# Substitutions in a minibinder against a gammaproteobacterial dehydrogenase

The target is a dehydrogenase from Gammaproteobacteria, or possibly one domain of it.

Target sequence: MDLLNAFTAQIKQLPPFNLEEATTDDAEFLAALDDLANNPHNSDWLDKGQLLMCRIVGAYPHLMPLLYRDLLWFFGGDCLHYMPDEEISIFQQLDELREIAKSEQQPFDYKEARAKLMGMH

Starting 67-residue binder: SRTLEELRAEAYEVLREARRSGSKRLVQAIEKALIMLYFAQGSDNPEILRQIGAIIDRIREQVRALQ

A model of the two together, with the target as the first chain:
Amino acid sequence: MDLLNAFTAQIKQLPPFNLEEATTDDAEFLAALDDLANNPHNSDWLDKGQLLMCRIVGAYPHLMPLLYRDLLWFFGGDCLHYMPDEEISIFQQLDELREIAKSEQQPFDYKEARAKLMGMH
Amino acid sequence: SRTLEELRAEAYEVLREARRSGSKRLVQAIEKALIMLYFAQGSDNPEILRQIGAIIDRIREQVRALQ
């Protein structure tokens, strides 16, 4: 969730979103990203995320290099088997740590866990 | 065989052709293939790129059949 908010904040500084003449569709896209970040418990969260990725690749390809790989992992569905095995392992470990924290009713610091796993190699 | 960058360029060309064809189905198909290429970024596995390339080629054939 924090990664999605960080992405949204970053792209607001880029065309077309930083232009006064950004279209209604551009504004709706930004609102959809914000909604996705703030409503992770919606039953259609995954479907919405996948549609937004299709929108980015088709309408805003310049944003694709900025898209955190974590977001591809979260929304990838059937496309996940194209992700490199090393990345799959990292994100699987992050998912496992999150589930352990949840089962122990503990908060989960995603950014700290991610930094440790990606730094360890 | 084609590199990741070459496949992306081909896929965006197919996307433009699919949009001109008016087929929403083929637009969605090629958008998904582009997402597969972004998932495969960093992979040295040539079989993955070959599989995605075959998907792109098949979509291109279908788009051109509408022309």

The site is mostly helical. It offers nonpolar side chains such as target M53, V57, L72 and Y82, exposed backbone around G58, and charges at R69 and D78.

All structures and outcomes here are computed, and none has been checked by experiment. Each variant is compared with the template, meaning the best design so far, beginning with the starting binder. Substitutions are always in the binder.

## Y38->H + A40->V

Predicted affinity decreases sharply with Y38->H + A40->V. In helix 2, Y38 lies against target V57 and M64 and hydrogen-bonds through its backbone to R69, while A40 grazes target Y82. The variant has no reliable pose. The smaller, more polar histidine may cover this patch poorly, though valine could also strain the helix.

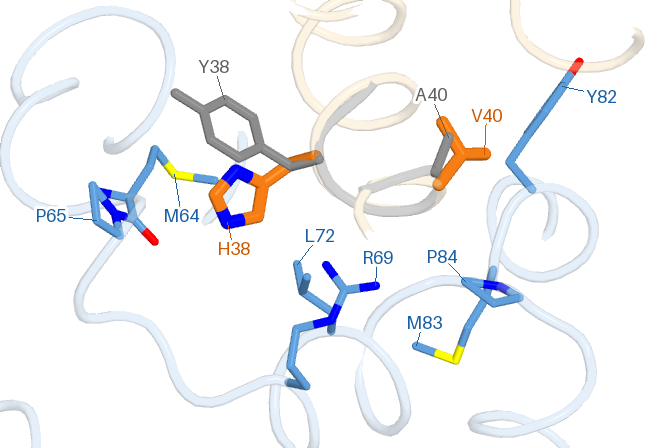
Y38->H + A40->V laid onto the template pose near target M64, R69 and Y82, with old side chains gray, new ones orange and target residues blue. Dashes in these pictures mark polar contacts in a single prediction; the text follows the consensus of the predictions, so the two can differ.

## K32->W + S43->Y

K32->W + S43->Y gives a large predicted loss. K32 in helix 2 and S43 in the following loop only brush target C79 and P84, respectively. Bulky rings may not fit at these margins, but there is no dependable model of the complex to show it.

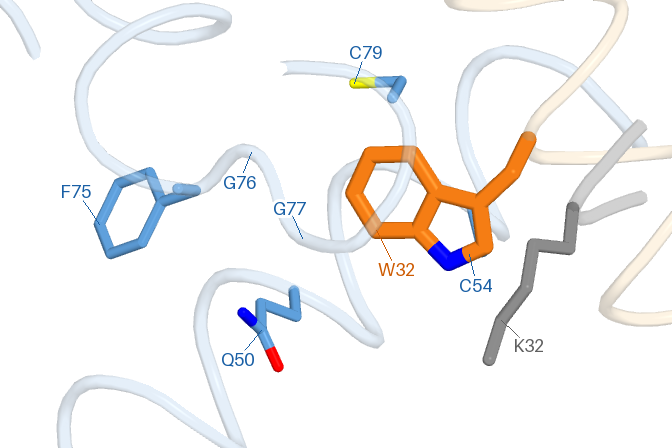
K32->W beside target Q50, C54, F75 and C79.

## R19->G + L34->P

R19->G + L34->P is predicted to destabilize the complex severely. R19 in helix 1 hydrogen-bonds to the backbone of target G58, and L34 in helix 2 rests on target V57. The variant's placement is uncertain. Glycine removes the donor side chain and proline tends to break helices, so either could be responsible.

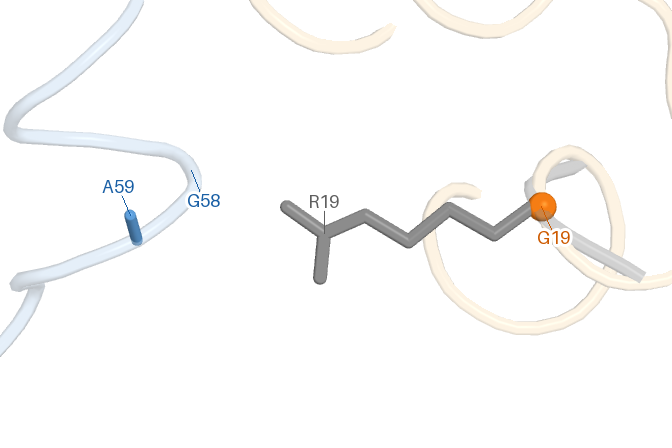
R19->G laid onto the template pose, with target G58 and A59.

## M36->A + F39->I

Predicted affinity increases greatly with M36->A + F39->I. Both sit in helix 2. M36 lies against target C79 and Y82, whereas A36 has no lasting contact. F39 spans target L72, G76, C79, L80, Y82 and M83; I39 meets L72 and W73 and keeps the backbone hydrogen bond to R69. The binder shifts, and its I48 and I52 leave target Y82.

Smaller side chains may let the helix seat better, though neither substitution is tested alone. This variant becomes the template.

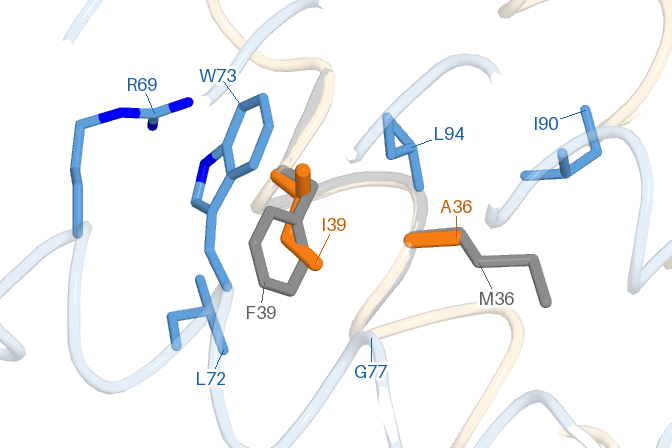
M36->A + F39->I near target R69, L72 and W73, with the old binder laid onto the new pose.

## L34->P + I55->K

The L34->P + I55->K variant ranks far lower than the new template. L34 contacts target V57, while I55 in helix 3 has no regular partner on the target. As with the earlier proline at 34, no clear pose emerges, which is consistent with a disrupted helix 2. The lysine may contribute too.

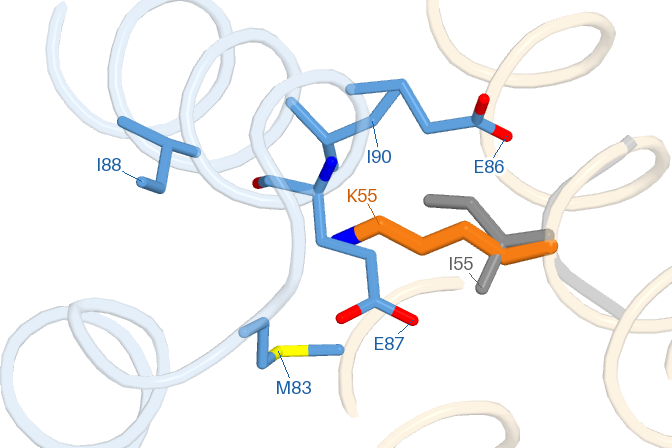
I55->K overlaid on the template pose, with target M83, E86 and E87.

## A54->R + R58->Y

A54->R + R58->Y is predicted to be very damaging. Neither helix 3 position holds a steady contact with the target, yet the variant cannot be placed reliably. The contacts do not explain this result.

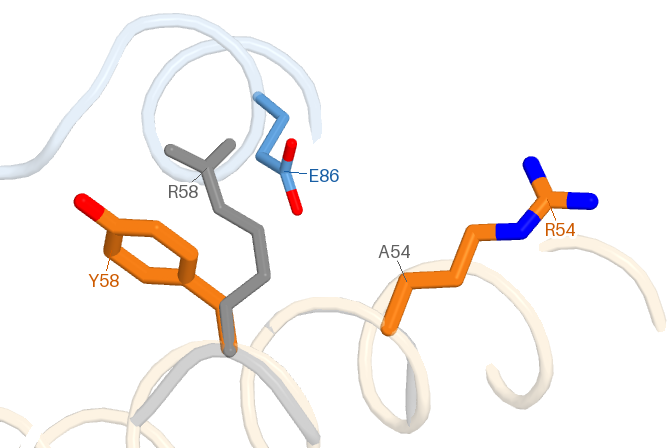
A54->R + R58->Y laid onto the template pose, with target E86.

## S43->V + I55->N

A large predicted loss follows S43->V + I55->N. Neither loop residue S43 nor I55 consistently engages the target, and the variant's binding mode is unresolved. The cause may lie within the binder, since valine could restrict the loop and asparagine could weaken nonpolar packing around helix 3.

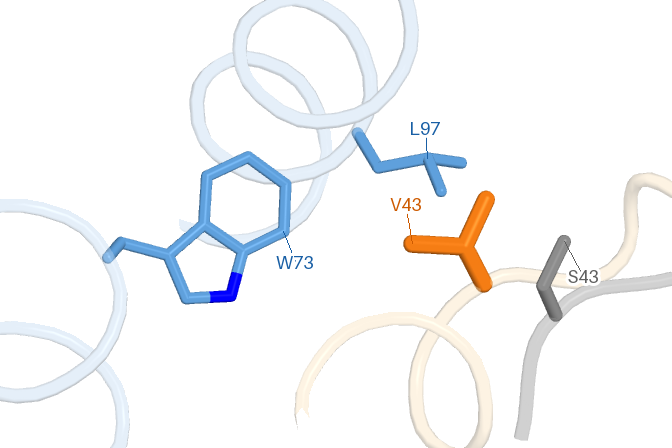
S43->V overlaid on the template pose, with target W73 and L97.

## L15->D + A33->W

With L15->D + A33->W, predicted affinity decreases steeply. L15 in helix 1 skims target G58, and A33 in helix 2 just reaches target M83. No trustworthy pose remains. A charge replacing leucine, or a large ring replacing a methyl group, may disturb how the binder's helices fit together.

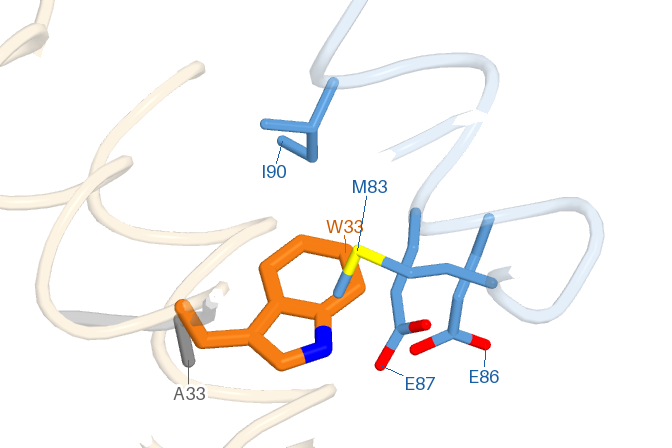
A33->W laid onto the template pose near target M83, E86 and I90.

## I39->A + I59->V

I39->A + I59->V is predicted to strongly destabilize the complex. I39 sits against target L72 and W73, while I59 in helix 3 makes no persistent contact. The variant has no well-defined position on the target. Alanine is plausibly too short to fill the space at 39, although an effect of V59 cannot be excluded.

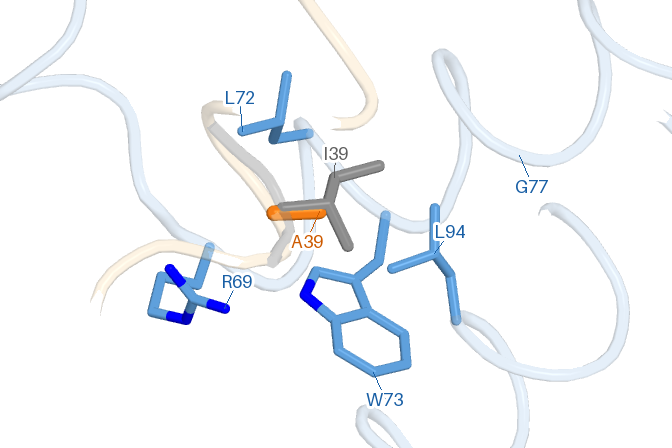
I39->A overlaid on the template pose, with target R69, L72 and W73.

## I35->M + R58->H

I35->M + R58->H ranks much lower. I35 in helix 2 nestles among target M53, C54, V57, G76 and C79, whereas R58 has no stable target contact. The new contacts cannot be modelled reliably. The longer, more flexible methionine may suit this hollow poorly, but its effect is not separated from that of histidine.

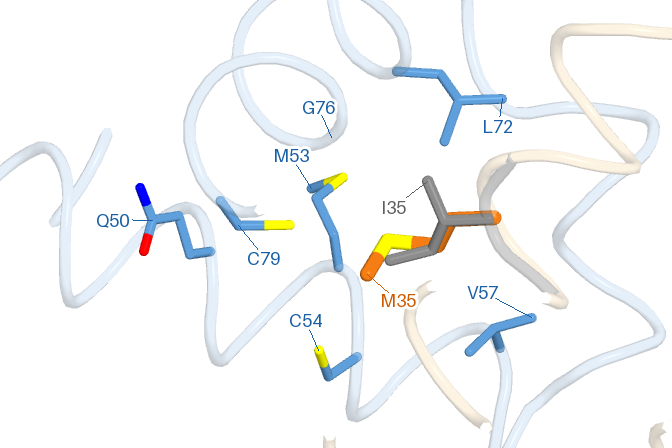
I35->M laid onto the template pose among target M53, C54, V57 and C79.

## Y12->R + K32->Q

The predicted loss from Y12->R + K32->Q is large. Y12 in helix 1 hydrogen-bonds to the backbone of target V57 and leans on P61, while K32 lies along target C79. No convincing pose is found. Arginine can donate hydrogen bonds but probably cannot match the ring's fit, and glutamine offers a shorter nonpolar stretch than lysine.

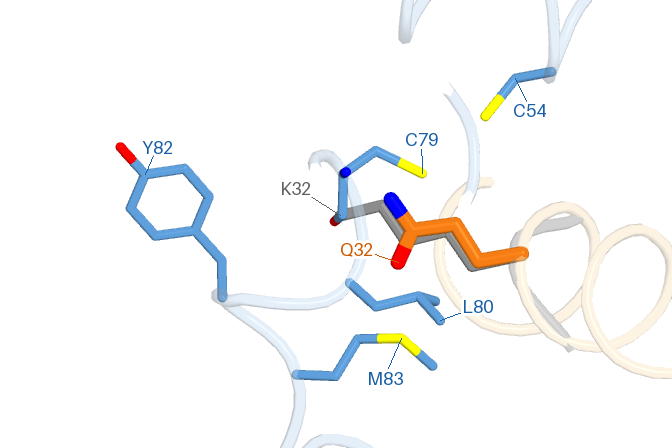
K32->Q overlaid on the template pose, with target C54, C79 and Y82.

## I35->L + I48->G

I35->L + I48->G brings a large predicted gain. L35 keeps target M53, C54 and V57 but gives up G76 and C79. In helix 3, I48 grazes target I90 and L94, and G48 only brushes Y82. The pose shifts: binder K32 gains contact with target C54 and a salt bridge to D78, binder E31 trades target V57 for G58, and binder I39 leaves target W73.

Leucine branches farther from the backbone than isoleucine, and glycine removes bulk. Either could permit the new seating and its charge pair. This variant is carried forward as the template.

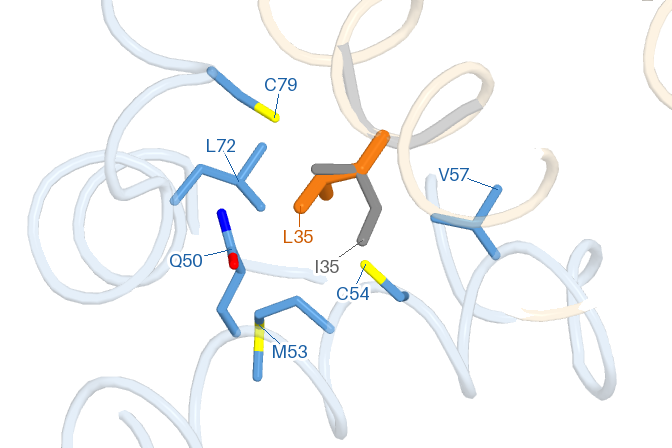
I35->L near target M53, C54 and V57, with the old binder laid onto the new pose.

## Q51->F + I55->M

Against this template, Q51->F + I55->M is predicted to be highly damaging. Q51 in helix 3 hydrogen-bonds to target Y82, which I55 touches only lightly. The variant lacks a dependable pose. Phenylalanine cannot make that side-chain bond, which may account for part of the loss.

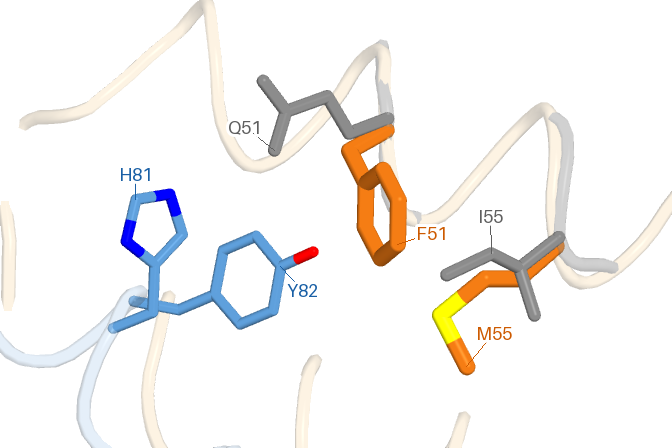
Q51->F + I55->M laid onto the template pose, with target H81 and Y82.

## E31->H + A40->L

Predicted affinity decreases greatly for E31->H + A40->L. In helix 2, E31 lies across target C54 and G58, and A40 is at the edge of target Y82. The variant's orientation is uncertain. A rigid ring at 31 or extra bulk at 40 might keep the helix from approaching closely.

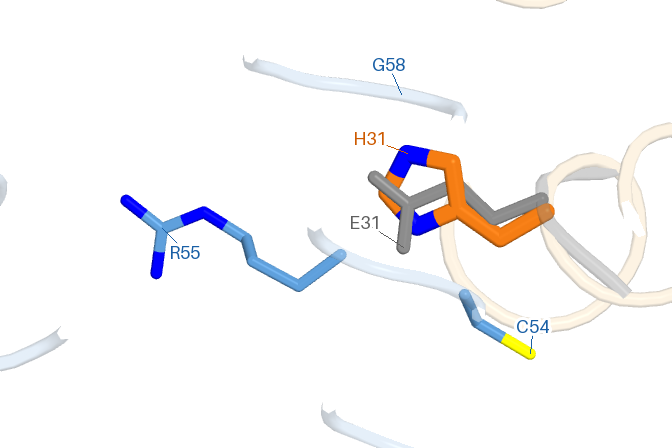
E31->H overlaid on the template pose, with target C54, R55 and G58.

## L15->K + L34->F

L15->K + L34->F ranks far lower. L15 rests on target G58, whereas K15 hydrogen-bonds to its backbone. F34 keeps leucine's contact with target V57. Elsewhere, binder Y12 and R19 lose their hydrogen bonds to the backbone of target V57 and G58, and target C79 now meets binder L35 instead of A36.

The new bond apparently does not repay those lost. Lysine may displace R19, or the larger ring may nudge helix 1 out of position.

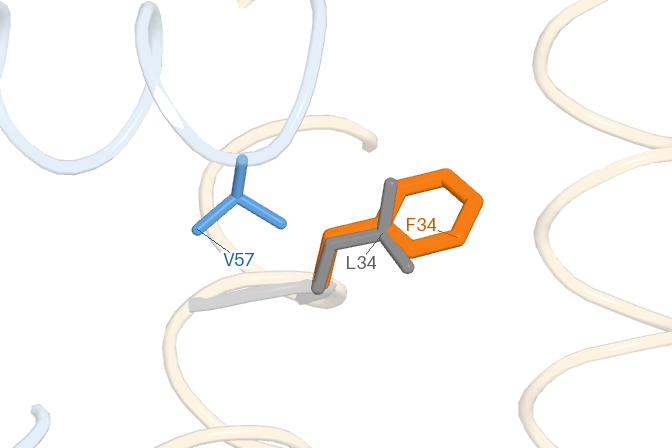
L34->F beside target V57.

## Y12->I + G48->L

Y12->I + G48->L is predicted to destabilize the complex greatly. Y12 covers target V57 and P61 and hydrogen-bonds to the V57 backbone, while G48 skims target Y82. As with arginine at 12, no reliable pose results, suggesting that the tyrosine matters. Restoring bulk at 48 could also oppose the shifted seating.

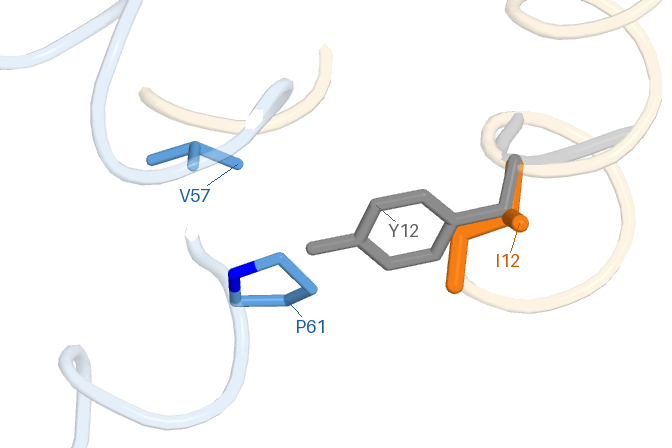
Y12->I laid onto the template pose, with target V57 and P61.

## The final design and what the target wants

The best design carries I35->L + M36->A + F39->I + I48->G. It ranks far higher than the start, and its interface is predicted with confidence.

Final sequence: SRTLEELRAEAYEVLREARRSGSKRLVQAIEKALLALYIAQGSDNPEGLRQIGAIIDRIREQVRALQ

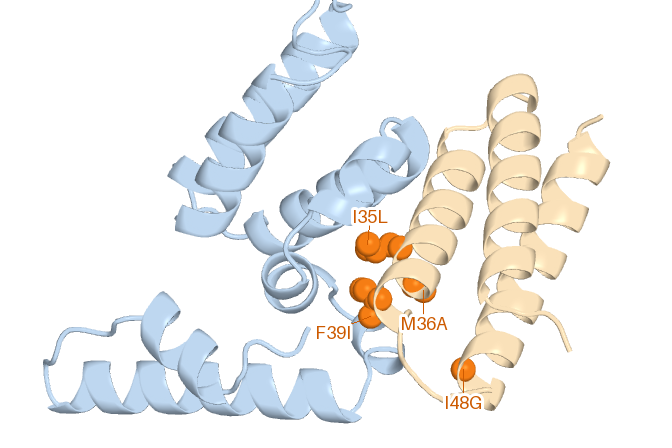
The whole final complex, with the target pale blue, the binder pale orange and side chains that differ from the start as orange spheres.

The predictions favor medium-sized aliphatic side chains along helix 2: L34 and L35 around target V57, and I39 against target L72, C79, L80 and M83. A small A36 meets target C79 and Y82, and aromatic Y38 covers target V57 and M64. The backbone at binder positions 38 and 39 hydrogen-bonds to target R69.

Around this center, the favored design places polar contacts. Binder Y12 and R19 bond to the backbone of target V57 and G58, binder K32 pairs with target D78, and binder Q51 bonds to target Y82, with glycine nearby at 48.

The predictions disfavor variants that put proline in helix 2, introduce charge at 15, replace either interface tyrosine, shrink 39 to alanine or add bulk at 32, 33 or 40. Because every substitution comes paired with another, these preferences at single positions remain inferences.